Designing a nanobody against a polyhydroxyalkanoic acid system family protein

The site on this target, a polyhydroxyalkanoic acid system family protein from Hyphomicrobiales, poses a problem of mixed chemistry. Its strands carry acidic and basic side chains close to hydrophobic ones, with loops and a helix alongside. A binder has to cover the greasy parts without stranding a charge or an unpaired polar group beneath it.

Target sequence: MAQPIVVTVSHSLGAAEAQRRIARGLEKGKTELSAVFSAFEADWKANHADLRLVALHQQVTAGLDVFDDVVRVEVSLPWYLSALQDKIAGVLKRQSEKALQIGQG

Starting nanobody: QVQLVESGGGLVQAGGSLRLSCAASGFTISGKLPYWYRQAPGKEREWVAAISGKGGQTRYADSVKGRFTISRDNAKNTVYLQMNSLKPEDTAVYYCNVTEPSDYVNSPSYWGQGTQVTVSA

Predicted complex (target, then binder):
Amino acid sequence: MAQPIVVTVSHSLGAAEAQRRIARGLEKGKTELSAVFSAFEADWKANHADLRLVALHQQVTAGLDVFDDVVRVEVSLPWYLSALQDKIAGVLKRQSEKALQIGQG
Amino acid sequence: QVQLVESGGGLVQAGGSLRLSCAASGFTISGKLPYWYRQAPGKEREWVAAISGKGGQTRYADSVKGRFTISRDNAKNTVYLQMNSLKPEDTAVYYCNVTEPSDYVNSPSYWGQGTQVTVSA
């Protein structure tokens, strides 16, 4: 198994609010996520979500954890998808940052 | 040299307890996010537990909740996993991971080589 991609986004919202924003952002961000992933599912259990993604017809799994001051996403990519690593990491980081900043403004 | 070394694994009967340690060298764990994972023979690696940078928040997989406790000791630069009420299903190589939060796209993440835990019926 190739080394996983890890993305973090710092915040000051607290875990409950950050989770609400991330969950809403995942639902609303389908179009931008579909530029990289042809399928996207999330299964939440408390402040953790198991993500099932499809990139280049390959199923990819990820874990998302929400803490009071940071959100962490880990994606396990098979070695033959390593060329997509930077693009996937960039999309996940941008979408997480966008979701966490969904507020007045 | 950046290194994570797990220890404390071994053979134990079902119902027993083990305490795993993950000692970091070459970097400090303070402010970073320790994780424990495990991988059983023939299965994919699975997440087990995580603890926040400040240590006040813990997260556990459903299969270990109530039996395992993750903790950290920043002064000793070490992460722990206390495993109680062990079951044969807990048999696996246990891996420590430490993630450094980052403003860059990718966050640095460090892995240990693992320690074997075997739980006999």

All the structures and binding effects described here come from prediction, and none has been measured at the bench. Residues are numbered sequentially along each chain, without an antibody numbering scheme. Every mutation is in the binder, and each variant is made from and compared with the template, the best design up to that point.

T99D+E100H brings a large predicted loss. In the template, the binder's CDR3 residue T99 rests against target V6 and R72 and hydrogen bonds to the arginine, while E100 only grazes target T8. Aspartate might seem a natural partner for R72, but it would put a charge beside a valine. The variant cannot be placed reliably, and neither mutation can be blamed alone.

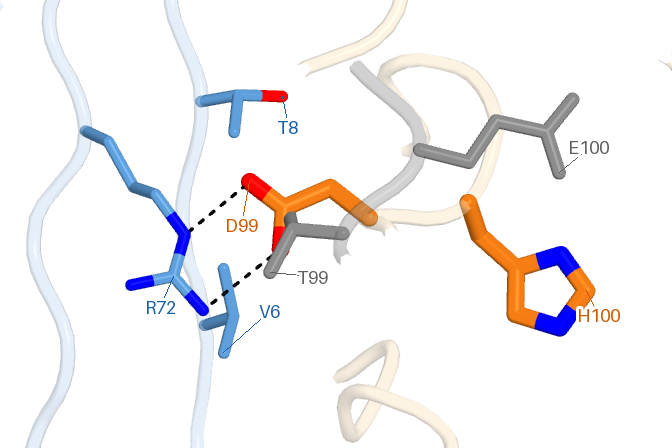
T99D+E100H near target V6, T8 and R72, with old side chains in gray, new ones in orange and target residues in blue. Here and below, any dashes link polar atoms that lie close in one sampled model; the discussion ignores those that don't recur across predictions.

With Q57K, predicted affinity decreases sharply. The glutamine, in CDR2, lies against target F67 and D68 and hydrogen bonds to both the backbone and side chain of D68. Lysine replaces all this with a salt bridge to D68. The binder's L33 and S52 also lose F67, although its Y35 and A50 pick it up. An exposed ion pair is apparently poor compensation for a close fit to this loop.

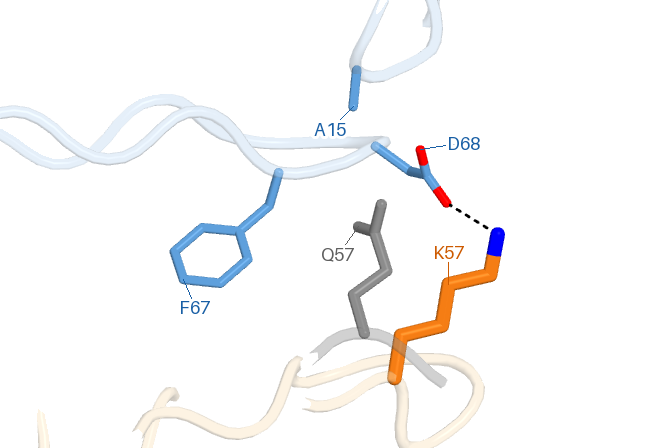
Q57K beside target F67 and D68.

Y35R+S102D is a much poorer predicted binder. Y35, in CDR1, hydrogen bonds to target D65 and lies over it and R72. Arginine forms a salt bridge with D65 but brings its positive charge close to R72, a likely penalty. In CDR3, D102 keeps the backbone hydrogen bond that serine makes to target T8 and loses the one to K93, so both positions may contribute.

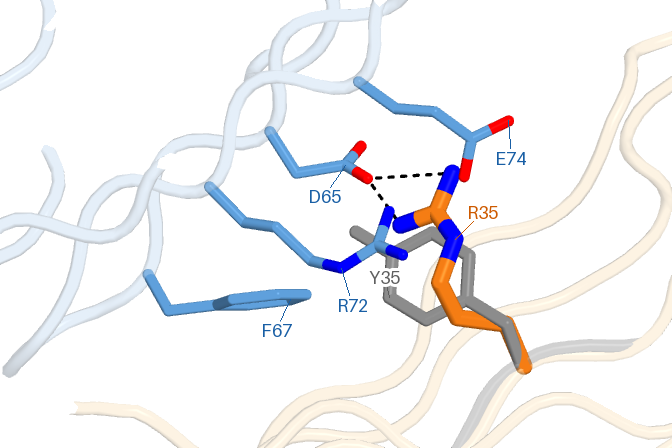
Y35R among target D65, F67, R72 and E74.

T99V+S102G lowers predicted affinity steeply. No dependable complex emerges, so we can only reason from the chemistry. Valine has threonine's shape but lacks a hydroxyl for target R72, and glycine may loosen the stretch of CDR3 backbone that bonds to target T8 and K93.

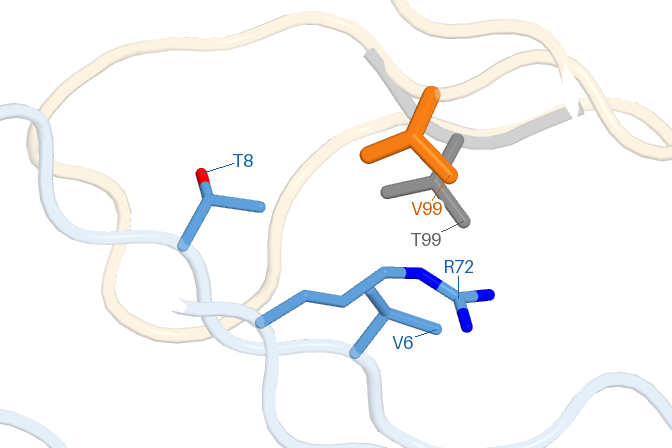
T99V near target V6, T8 and R72.

For R59S+S107H, the result is a predicted loss. In CDR2, R59 reaches target N47, F67 and the backbone of V66, whereas serine hardly reaches the surface. In CDR3, S107 pairs backbone to backbone with target V6 and hydrogen bonds to T8. Histidine only brushes that strand, perhaps because its ring is too bulky to let the chains close up.

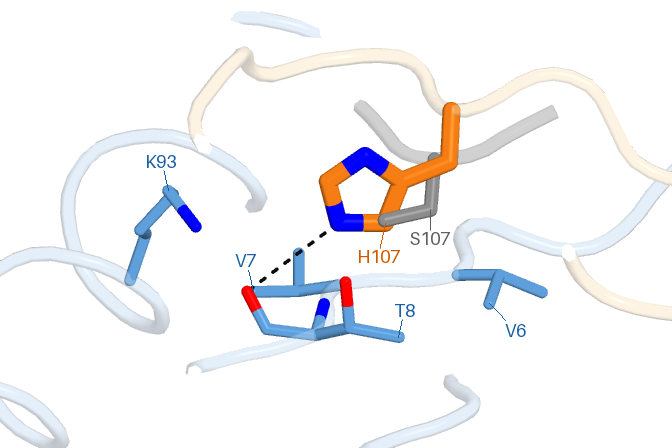
S107H along target V6, V7 and T8.

Predicted affinity falls a long way with R59Q+P101T. Glutamine keeps most of the arginine's contacts but drops the hydrogen bond to target N47, and T101 gains a backbone hydrogen bond to target S10. Elsewhere, the binder's Q57 loses its bond to the side chain of target D68. These exchanges hardly explain so large a loss, though removing proline may also make CDR3 floppier.

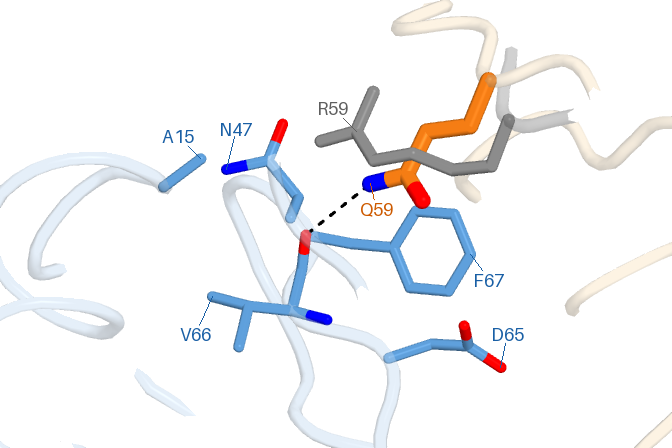
R59Q near target N47, D65, V66 and F67.

Y35K+S109A gives a large predicted loss too. The binding geometry becomes uncertain. Lysine would replace the tyrosine ring with a positive charge next to target R72, while alanine trims a CDR3 serine that touches target V6. The first looks more disruptive, but the pair does not separate them.

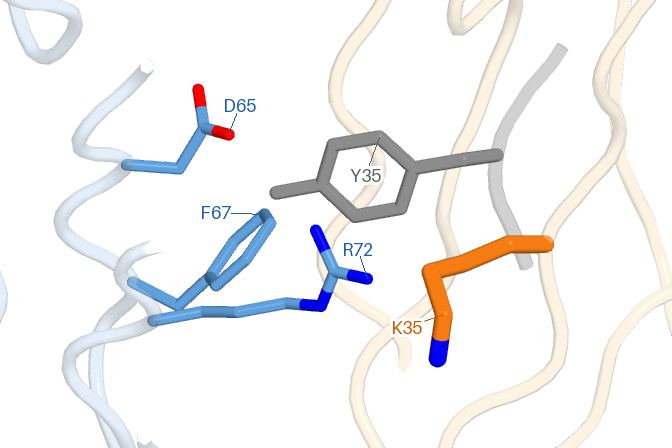
Y35K near target D65, F67 and R72.

Y35E, on its own, makes a far poorer predicted binder. Again there is no trustworthy complex to inspect. Glutamate could suit target R72 but would sit near D65, the reverse of the difficulty facing lysine and arginine. A neutral ring with a hydroxyl probably works here because it can lie between opposite charges and repel neither.

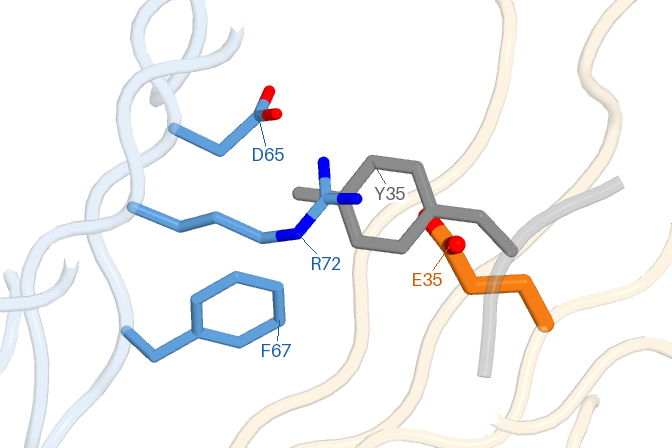
Y35E near target D65, F67 and R72.

With Q57K+P101S, the predicted loss is severe. The model cannot settle on a binding arrangement. Lysine already does badly alone, where it gives up glutamine's hydrogen bonds to target D68, so we learn little about the CDR3 proline, which only skims target T8, S10 and V70.

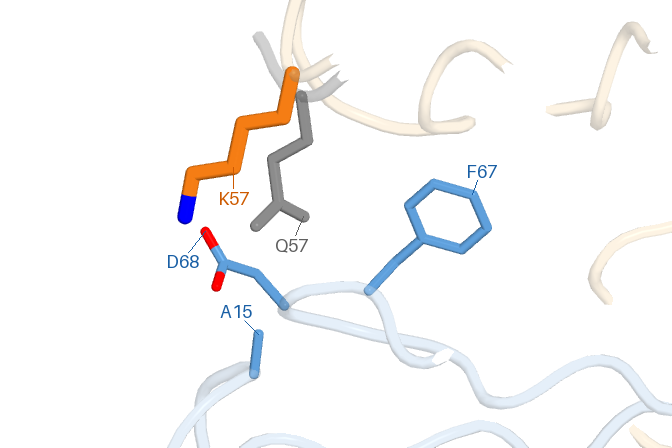
Q57K near target F67 and D68, with the variant laid onto the template's pose.

L33F+S52D decreases predicted affinity greatly. In CDR1, L33 fits against target F67, V70 and R72, and in CDR2, S52 also touches F67. Phenylalanine may crowd this patch, and aspartate would put a charge against an aromatic ring in an already acidic loop. Both explanations are tentative, since the variant has no reliable placement.

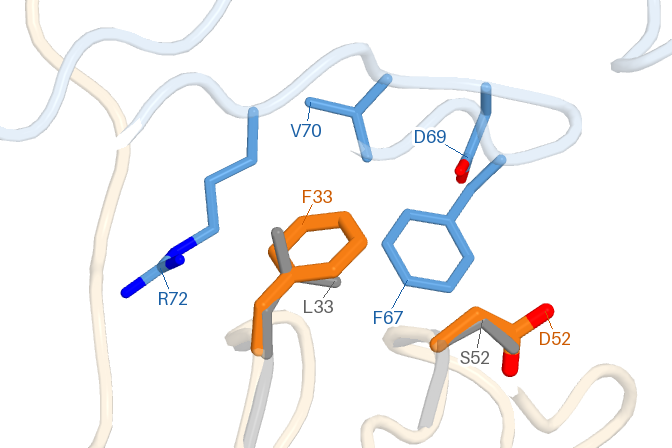
L33F+S52D near target F67, D69, V70 and R72, with the variant laid onto the template's pose.

A50N yields a predicted gain and becomes the template. This CDR2 position hardly touches the target, with alanine near F67 and asparagine near both D65 and F67. The changes lie around it. The binder's Q57 gains a hydrogen bond to the backbone of target V66, and its R59 engages target H48, while its Y35 and Y37 give up some contacts. The benefit is presumably indirect, through a small resettling of the interface.

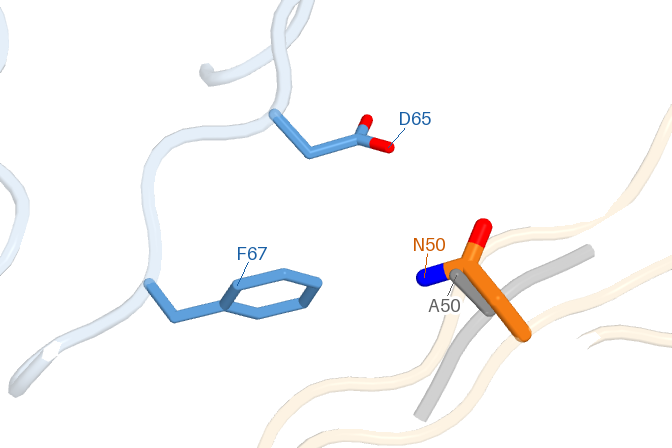
A50N near target D65 and F67.

With G53I+S109Q, predicted affinity increases, and both mutations are carried forward. Isoleucine gives CDR2 a contact with target D69 where glycine had nothing steady. Glutamine reaches farther than serine, lying against target P4 and V6 and hydrogen bonding to the P4 backbone. The binder's framework W111 also meets target Q3 and P4. Either mutation could account for the gain by extending the interface.

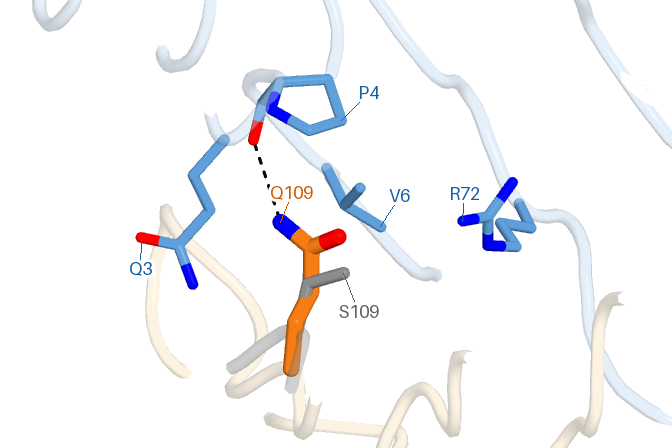
S109Q near target Q3, P4, V6 and R72.

I53L+T99Q is a much poorer predicted binder. Leucine keeps target D69 and adds V70, while glutamine keeps the hydrogen bond to target R72 and adds V6. The binder's Y104 loses its backbone bond to target K93, which may signal a displaced CDR3, but the contacts otherwise leave the loss unexplained.

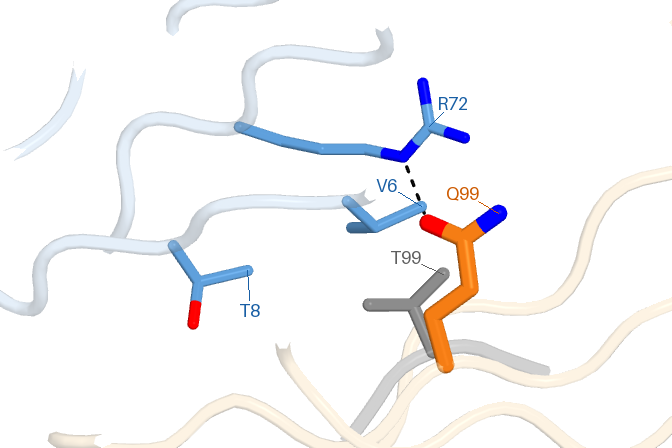
T99Q near target V6, T8 and R72.

R59S+S102M produces a large predicted loss. In this template, R59 lies against target H48, hydrogen bonds to it and forms a salt bridge with target D65. Serine is too short for any of that. M102 retains the backbone bond to target T8 but not to K93, and the binder's Y104 loses K93 too, so the damage may be spread over both loops.

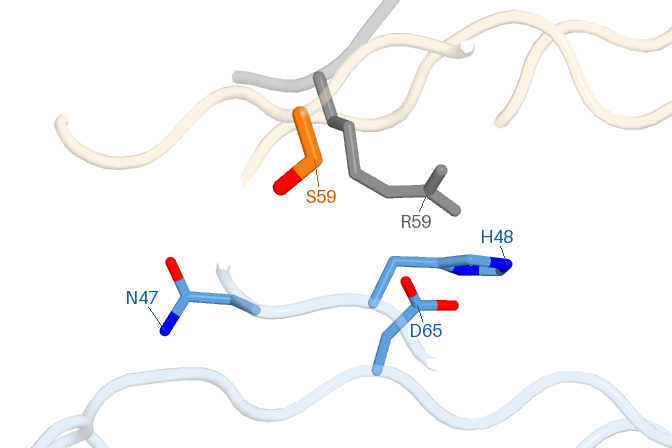
R59S near target N47, H48 and D65.

S102T leaves predicted affinity essentially unchanged, and the template stays. Threonine preserves the backbone hydrogen bonds to target T8 and K93. Variants with aspartate or methionine here lose the K93 bond, which suggests that a small hydroxyl side chain supports the required loop shape.

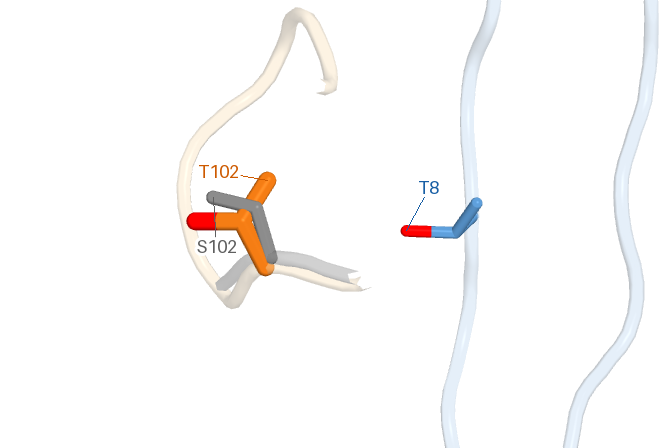
S102T beside target T8.

L33I+Y104V makes no appreciable difference to predicted affinity and is not kept. Isoleucine covers target F67, V70 and R72 just as leucine does. V104 loses the backbone bond to target K93, while the binder's V105 gains a contact with target G90. That bond from position 104 therefore seems dispensable, and an unlikely sole cause of the earlier losses.

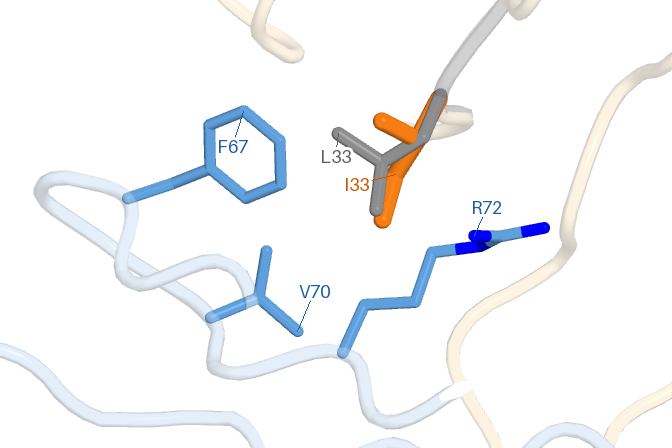
L33I against target F67, V70 and R72.

V105A+N106I is a better predicted binder and becomes the template. In CDR3, alanine keeps valine's contact with target A89 and gives up K93. Asparagine at 106 scarcely engages the target, whereas isoleucine nestles against I5 on the strand and Q85, D86 and A89 on the helix. Filling that space with a hydrophobic side chain is the likeliest source of the gain, though the smaller neighbor may help.

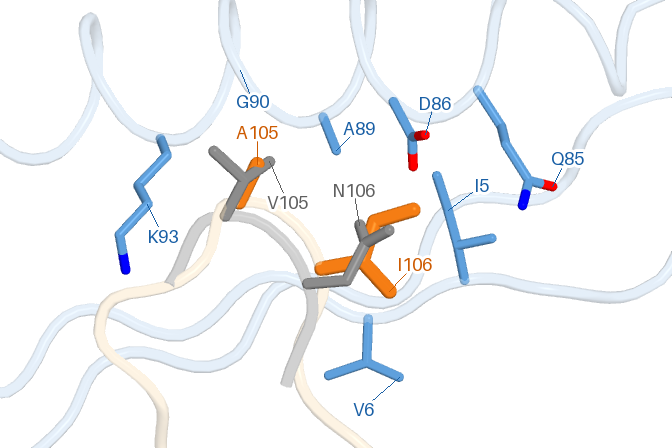
V105A+N106I near target I5, Q85, D86, A89 and K93.

Predicted affinity drops heavily with L33H+S107A. Histidine still touches target F67 and V70 but loses R72. Alanine keeps the backbone pairing with target V6 and loses the contact and hydrogen bonds with T8. Together with the earlier histidine at 107, this suggests that the position needs a hydroxyl as well as small size, although neither variant isolates it.

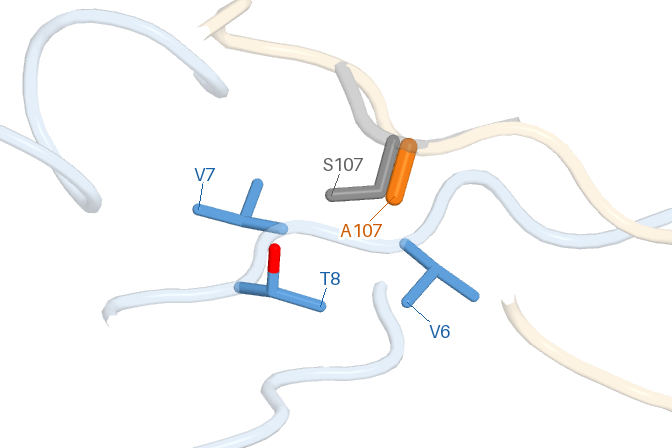
S107A along target V6, V7 and T8.

Y35R+I106Y results in a predicted loss. Tyrosine at 106 keeps isoleucine's contacts and adds hydrogen bonds to target Q85 and D86, although the binder's A105 loses target A89. R35 forms salt bridges with target D65 and E74 but again sits close to R72. Given the other charged replacements at 35, arginine is the stronger suspect, and the merit of Y106 remains open.

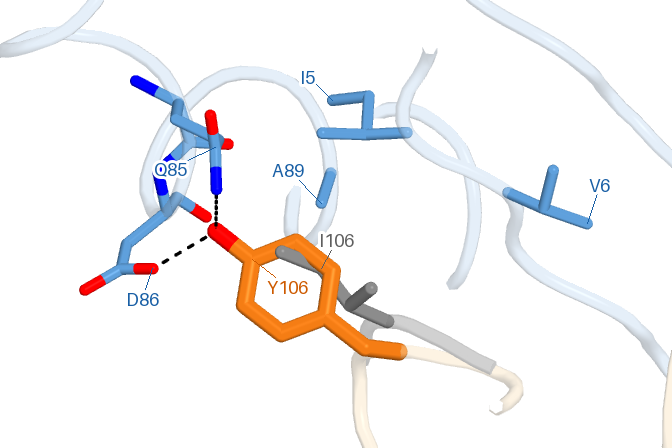
I106Y near target I5, Q85, D86 and A89.

The best design overall carries A50N+G53I+V105A+N106I+S109Q. It is a far better predicted binder than the starting nanobody, and its interface is modelled with confidence.

Final nanobody: QVQLVESGGGLVQAGGSLRLSCAASGFTISGKLPYWYRQAPGKEREWVANISIKGGQTRYADSVKGRFTISRDNAKNTVYLQMNSLKPEDTAVYYCNVTEPSDYAISPQYWGQGTQVTVSA

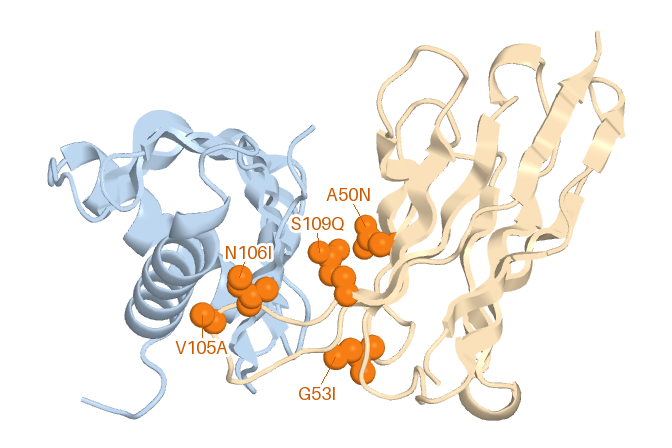
The final complex, with the target in pale blue, the binder in pale orange and side chains that differ from the start as orange spheres.

The predictions favor a binder that meets the charged center of this site with mostly neutral side chains. That means Y35 between target D65 and R72, T99 bonding to R72, and leucine or isoleucine at 33 over target F67, V70 and R72. Along the target's V66 to D68 stretch they favor Q57, while a long, positive side chain does seem suited to 59, where arginine reaches target H48 and D65. In CDR3 they favor S107 against target V6 and T8, and serine or threonine at 102, whose backbone bonds to target T8 and K93.

Around that core, the predicted gains come with N50, with I53 and Q109 reaching target D69 and P4, and with A105 beside a hydrophobic I106 between the target's strand and helix. The changes to avoid are a charge at 35, lysine at 57 and, less certainly because they come in pairs, shortening R59, replacing T99, putting a ring at 33 or removing the hydroxyl at 107. A new salt bridge is not enough to raise predicted affinity here when it comes at the cost of a close, neutral fit.